Edits to an antibody Fv modelled against a Bradyrhizobium DUF6894 protein

The target was a DUF6894 domain-containing protein from Bradyrhizobium: MVRYFFDIRDDTGLYADEEGLEFQTQREAEIEATQTLSGLARDLAAHEDRTDVAIEVRTDAGRVFQAALIFEPPTTKE

Starting heavy and light variable domains, each numbered sequentially: VH: QVQLVQSGAEVKKPGASVKVSCKASGYTITTSIINWVRQAPGQGLEWMGEIIPGRGGTYYDEKFQGRVTMTRDTSISTAYMELSRLRSDDTAVYYCARRRVVAFLTLDYWGQGTTVTVSS VL: DIQMTQSPSFLSASVGDRVTITCRASQSNGLSLAWYQQKPEKAPKRLIYKANKLDSGVPSRFSGSGSGTEFTLTISSLQPEDFATYYCQQYFNFRLTFGQGTKLEIK

A model of the two together, with the target as the first chain:
Amino acid sequence: MVRYFFDIRDDTGLYADEEGLEFQTQREAEIEATQTLSGLARDLAAHEDRTDVAIEVRTDAGRVFQAALIFEPPTTKE
Amino acid sequence: QVQLVQSGAEVKKPGASVKVSCKASGYTITTSIINWVRQAPGQGLEWMGEIIPGRGGTYYDEKFQGRVTMTRDTSISTAYMELSRLRSDDTAVYYCARRRVVAFLTLDYWGQGTTVTVSS
Amino acid sequence: DIQMTQSPSFLSASVGDRVTITCRASQSNGLSLAWYQQKPEKAPKRLIYKANKLDSGVPSRFSGSGSGTEFTLTISSLQPEDFATYYCQQYFNFRLTFGQGTKLEIK
């Protein structure tokens, strides 16, 4: 079991996870980060807030991975 | 140790408003979503809505939309729920409860409850 | 909305009995279900989350099972302190809903 911390970053700041969650594998932590990101996307949509948001995942040994929702405006080429 | 401590009991007349406070300690309030749940005498639990203390975003159950306002003051680690145009059937115990933003888990810590009595 | 229906609404049992409370959802909520215990004049206390995971400090006589639309809370050997009302609650979406409750009385 390894403890993973799920920090949330958006355009208003970084919201550090002080408690963490324990998982046997990193794959489990990845699924959890995806589920957390899905919940945040729902909340952003409910407030018509179109901002980038990231879940930055770390352990005591340092950063492990991140998952993000990115709003990328259409590119105009000509 | 995580604690949610609520303001004291209130007695109100129909048509008035009530504002209940919920002070968090033992953790950083901006890492959670504060939910409000009420329970009328002899009845079950009824979810009212939630507030994200960091961003200030709110979502209310449709039953309370237009009458409830949820706010927070992160500098004193406190969330608030205000219910307006009170009716006798708003008599209930009002709870604040947290869920963590991370992990999308459900309500793990509850306040002690605030009794609001609405009587003519 | 995901409606949650508990059965039975009342349950009377003796110390040492095995009791089971059932919760049925109107739509699948996967494993996103919790069980709460509420004693008179107290706030609810979470016992189980993710359908079958015990919270810290909860006695091992409590267990949860199920997924999708049908869930159970089991107390394997009822104790006097288990007199309470029990609620299930879905959290599959942000609009949380609770079952109507099951009042457990000890004979």

All structures and effects came from comparing computed predictions, not from measurement.

1. Heavy threonine 28, which hydrogen-bonded to target Glu18, was changed to asparagine. The modelled interaction was essentially unchanged, and the starting design remained the parent sequence. Asn28 only grazed Glu18, suggesting that the hydrogen bond contributed little.

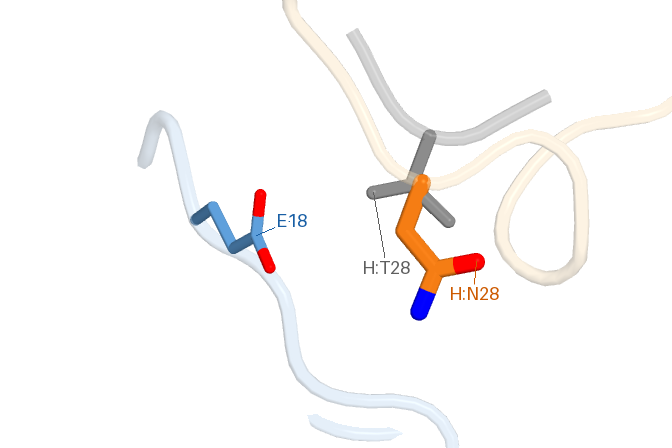
Heavy threonine 28 (gray) to asparagine (orange), beside target Glu18 (blue). Each close-up shows one of several predicted models, with close polar atoms joined by dashes; the text counts only contacts that most of the models share.

2. This design combined heavy valine 101 to phenylalanine with heavy leucine 105 to phenylalanine. Val101 had rested against target Ile8 and Leu40, whereas Leu105 had no consistent partner. The calculation favored the pair, which entered the parent sequence. Phe101 kept both contacts, Phe105 reached target Gly39, and heavy Val102 and Phe104 met target Thr36. Improved packing probably outweighed the losses, including a salt bridge from heavy Arg100 to target Glu19, although neither edit could be credited alone.

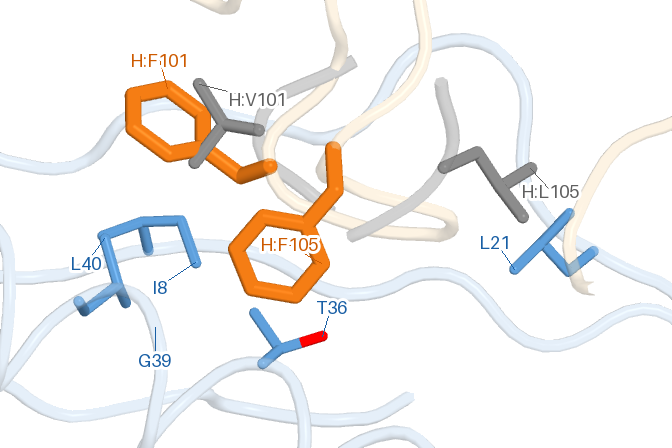
Heavy valine 101 and leucine 105 to phenylalanine, with target Ile8, Leu21, Thr36, Gly39 and Leu40.

3. Heavy phenylalanine 101 and valine 102 were both changed to asparagine. The former had contacted target Ile8 and Leu40, the latter target Phe6, Leu21 and Thr36. The design was a far poorer predicted binder and was discarded. It could not be placed reliably on the target, plausibly because polar amides are costly to bury against a largely hydrophobic surface.

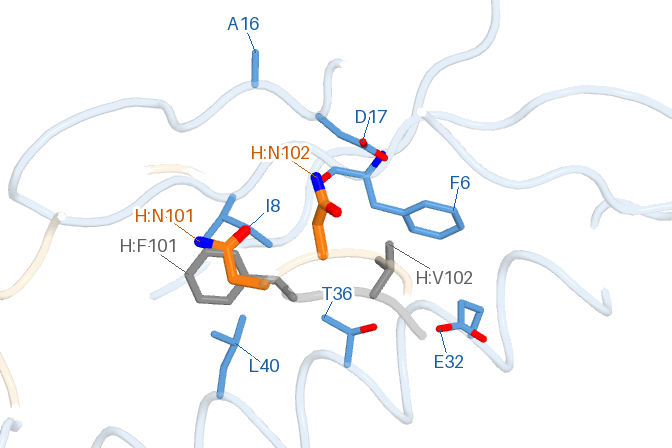
Heavy phenylalanine 101 and valine 102 to asparagine, overlaid on the parent pose near target Phe6, Ile8, Thr36 and Leu40.

4. Heavy arginine 98, the salt-bridge partner of target Glu19, was changed to lysine. The modelled interaction became much weaker, so arginine stayed. No dependable binding geometry emerged. Since lysine preserved the charge, the position probably relied on arginine's reach or its branched hydrogen-bonding group.

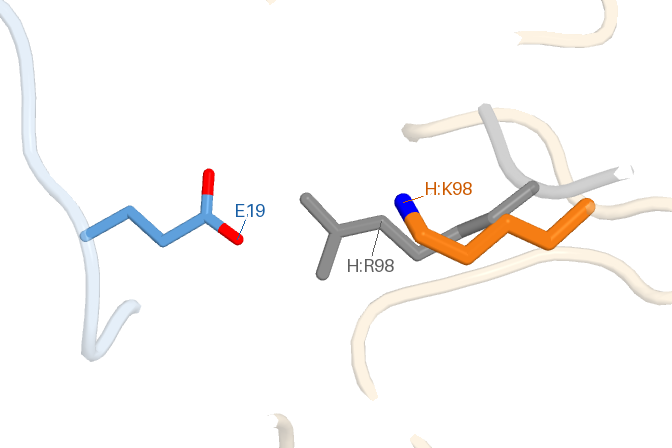
Heavy arginine 98 to lysine, with target Glu19.

5. The edit was heavy arginine 100 to lysine. Arg100 had formed a salt bridge with target Asp17, lain against Glu19 and hydrogen-bonded to the Gly20 backbone. Strongly disfavored by the calculation, the edit was dropped. The arrangement of the complex became uncertain; lysine's single amine presumably could not engage several partners as the broad guanidinium group had.

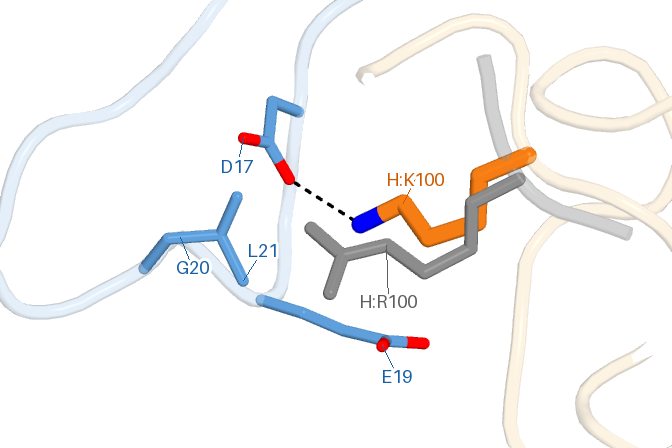
Heavy arginine 100 to lysine, with target Asp17, Glu19, Gly20 and Leu21.

6. Heavy threonine 31, in marginal contact with target Tyr15 and Ala16, was changed to tyrosine. Predicted binding stayed about level, and the parent sequence was retained. Tyr31 lay against target Ile8, Tyr15 and Asp17 and hydrogen-bonded to the Phe6 backbone. Why these added contacts brought no benefit was unclear.

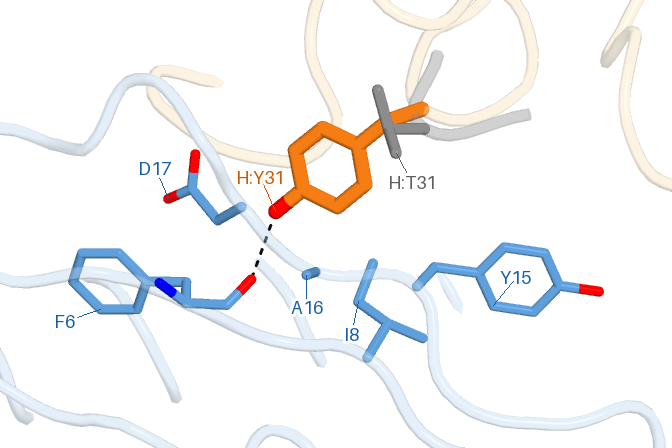
Heavy threonine 31 to tyrosine, with target Phe6, Ile8, Tyr15, Ala16 and Asp17.

7. Heavy valine 102 to glutamate was paired with light tyrosine 91 to valine. Val102 had sat among target Phe6, Leu21 and Thr36, while Tyr91 had only brushed target Arg42 and Asp43. The pair was expected to hurt greatly and was rejected. No trustworthy pose was found. Placing a carboxylate in a hydrophobic patch of an acidic target was a likely cause, though the light edit may have contributed.

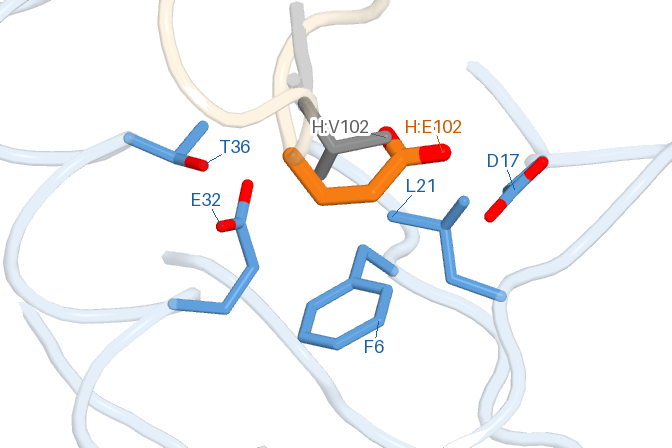
Heavy valine 102 to glutamate, with target Phe6, Asp17, Leu21, Glu32 and Thr36.

8. Heavy arginine 100, which engaged target Asp17, Glu19 and Gly20, was changed to tyrosine. This gave a poorer predicted binder and was not kept. Its placement was unresolved, but tyrosine could not have formed the salt bridge. Lysine had fared worse still, so arginine's shape and hydrogen bonding seemed to matter beyond its charge.

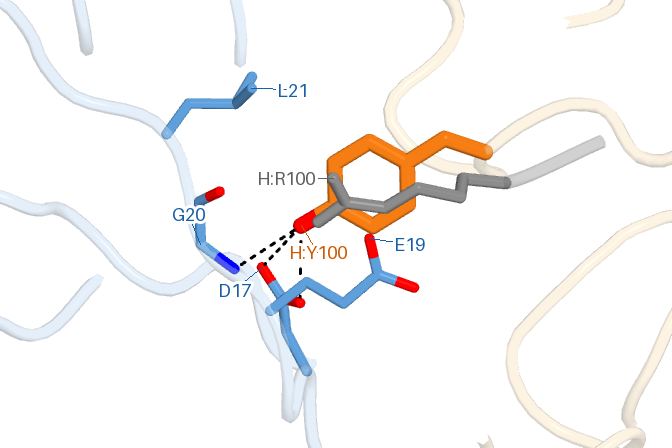
Heavy arginine 100 to tyrosine, with target Asp17, Glu19, Gly20 and Leu21.

9. Heavy phenylalanine 101, lying against target Ile8 and Leu40, was changed to arginine. The calculation showed no clear preference, and phenylalanine remained. Arg101 kept the Ile8 contact but not that with Leu40. Its long aliphatic stem may have partly stood in for the ring.

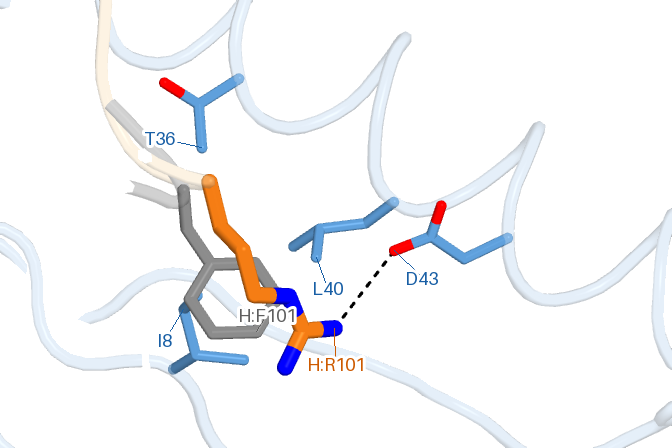
Heavy phenylalanine 101 to arginine, with target Ile8, Thr36, Leu40 and Asp43.

10. Light phenylalanine 94, which leaned on target Arg42 and Ala46, was changed to alanine. The modelled interaction grew stronger, and this design became the parent sequence. Ala94 contacted target Asp43. Heavy Glu50 gained a hydrogen bond to target His47 and heavy Arg55 reached target Thr51, while some packing on target Gln35 and Thr36 was lost. Removing the bulky ring may have let the target helix settle more favorably.

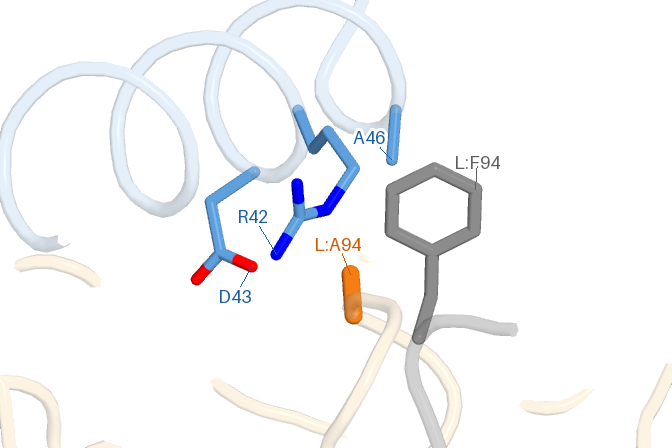
Light phenylalanine 94 to alanine, with target Arg42, Asp43 and Ala46.

11. Heavy arginine 99, by then salt-bridged to target Asp43, was changed to tryptophan. The edit was expected neither to help nor to hurt and was left out. Trp99 merely skimmed target Arg42, and light Lys50 gained a hydrogen bond to target Gln35. Unlike its two arginine neighbors, Arg99 appeared replaceable.

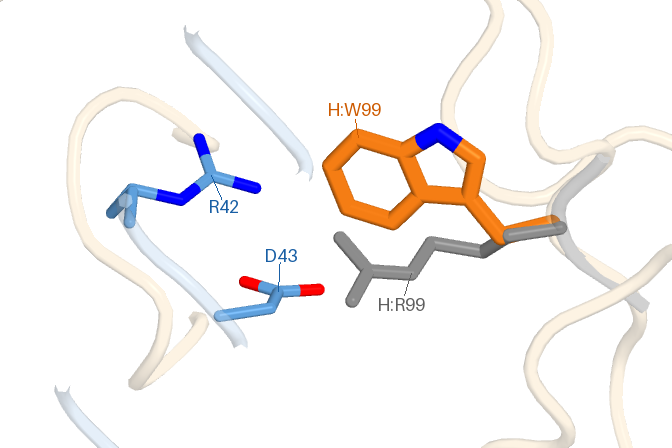
Heavy arginine 99 to tryptophan, with target Arg42 and Asp43.

12. Heavy threonine 28 to asparagine was combined with heavy tyrosine 59 to threonine. Thr28 had hydrogen-bonded to target Glu18, and Tyr59 had covered target Ala46 and His47. The calculation disfavored the design, and it was set aside. Asn28 had no stable contact, Thr59 scarcely reached His47, and heavy Glu50, Ile52 and Gly57 lost interactions with that histidine. Because Asn28 alone had been neutral in an earlier parent sequence, loss of the aromatic ring was the likelier cause.

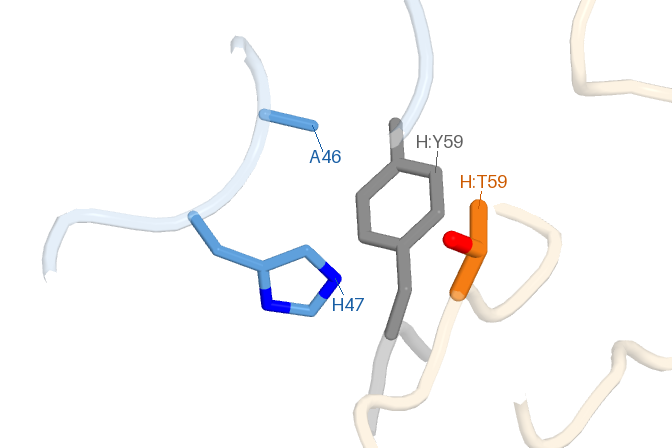
Heavy tyrosine 59 to threonine, with target Ala46 and His47.

13. Heavy glycine 57, whose backbone hydrogen-bonded to target His47, was changed to serine. The result was a better predicted binder, adopted as the parent sequence. Ser57 kept that bond and added packing and hydrogen bonds with target His47 and Asp49. Elsewhere, heavy Gly54 bonded to target Tyr15, and heavy Phe105 exchanged target Gly39 for Leu21. A small hydroxyl side chain probably suited the polar space beside His47 and Asp49.

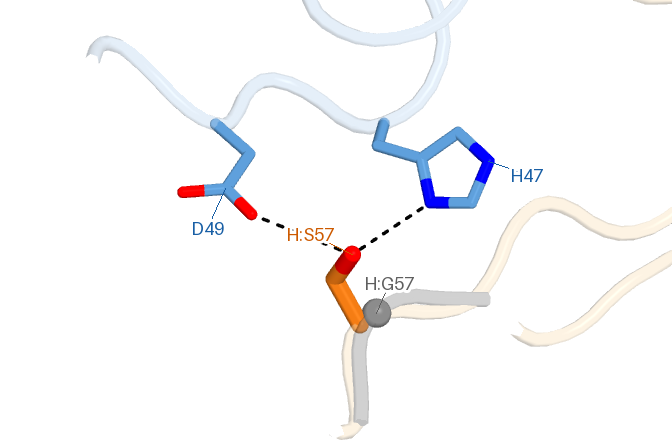
Heavy glycine 57 to serine, with target His47 and Asp49.

14. The edits were heavy serine 32 to histidine and heavy isoleucine 52 to glutamate. Ser32 had lacked a lasting contact, while Ile52 had abutted target His47. The modelled interaction weakened, and neither edit was kept. His32 met target Glu19, Glu52 hardly touched target Tyr15, and the pose shifted, separating heavy Thr30 from Tyr15. Either the bulkier histidine or the added negative charge near an acidic surface could have been responsible.

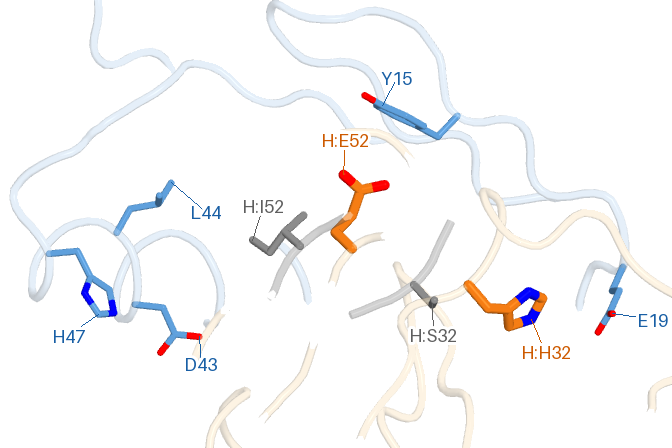
Heavy serine 32 to histidine and isoleucine 52 to glutamate, with target Tyr15, Glu19, Asp43, Leu44 and His47.

15. Heavy isoleucine 33 and light lysine 53 were both changed to threonine. Ile33 had lightly touched target Asp43, and Lys53 had no regular partner. This combination was expected to hurt and was not adopted. Both threonines remained similarly peripheral, but packing was lost between heavy Ala103 and target Glu32, and between light Phe92 and target Arg42. The edited residues' own contacts did not explain the outcome.

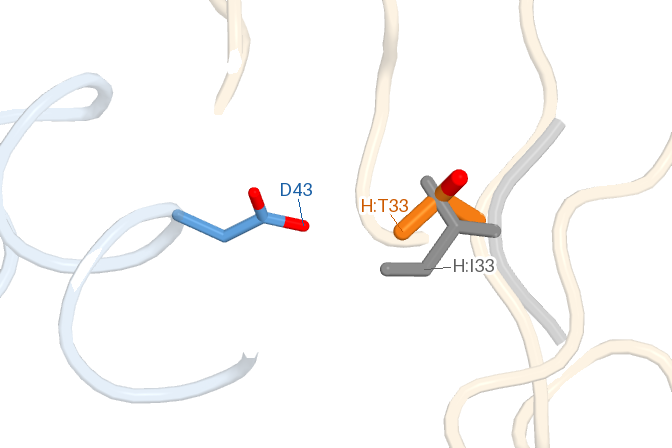
Heavy isoleucine 33 to threonine, with target Asp43.

The best design carried heavy Ser57, Phe101 and Phe105 and light Ala94. It was a far better predicted binder than the starting design, and its interface was modelled with moderate confidence: VH: QVQLVQSGAEVKKPGASVKVSCKASGYTITTSIINWVRQAPGQGLEWMGEIIPGRGSTYYDEKFQGRVTMTRDTSISTAYMELSRLRSDDTAVYYCARRRFVAFFTLDYWGQGTTVTVSS VL: DIQMTQSPSFLSASVGDRVTITCRASQSNGLSLAWYQQKPEKAPKRLIYKANKLDSGVPSRFSGSGSGTEFTLTISSLQPEDFATYYCQQYFNARLTFGQGTKLEIK

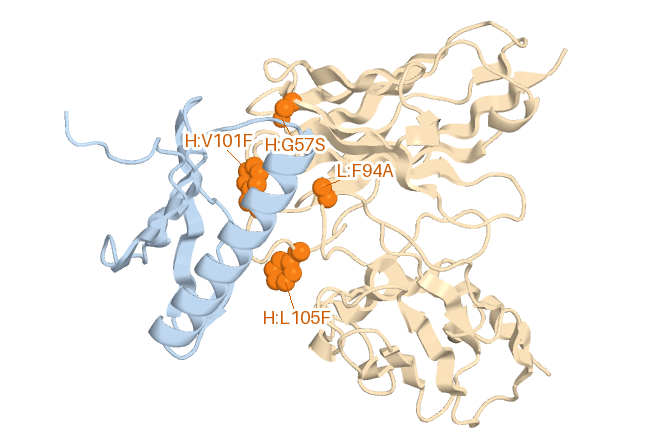
The final complex, with the target pale blue, the binder pale orange and side chains differing from the start as orange spheres.

Overall, the predictions favored arginine at heavy 98 and 100, facing the target's acidic loop at Asp17 and Glu19. They favored nonpolar packing from heavy 101, 102 and 105 against target Phe6, Ile8, Leu21 and Leu40, although 101 also tolerated arginine. Around target His47, they preferred serine at heavy 57 and probably an aromatic ring at 59 and a hydrophobic residue at 52. Beside target Asp43, a small side chain was preferred at light 94. They argued against replacing heavy Arg98 or Arg100, even with lysine, and, on the evidence of paired edits, against short polar or acidic side chains at the hydrophobic patch.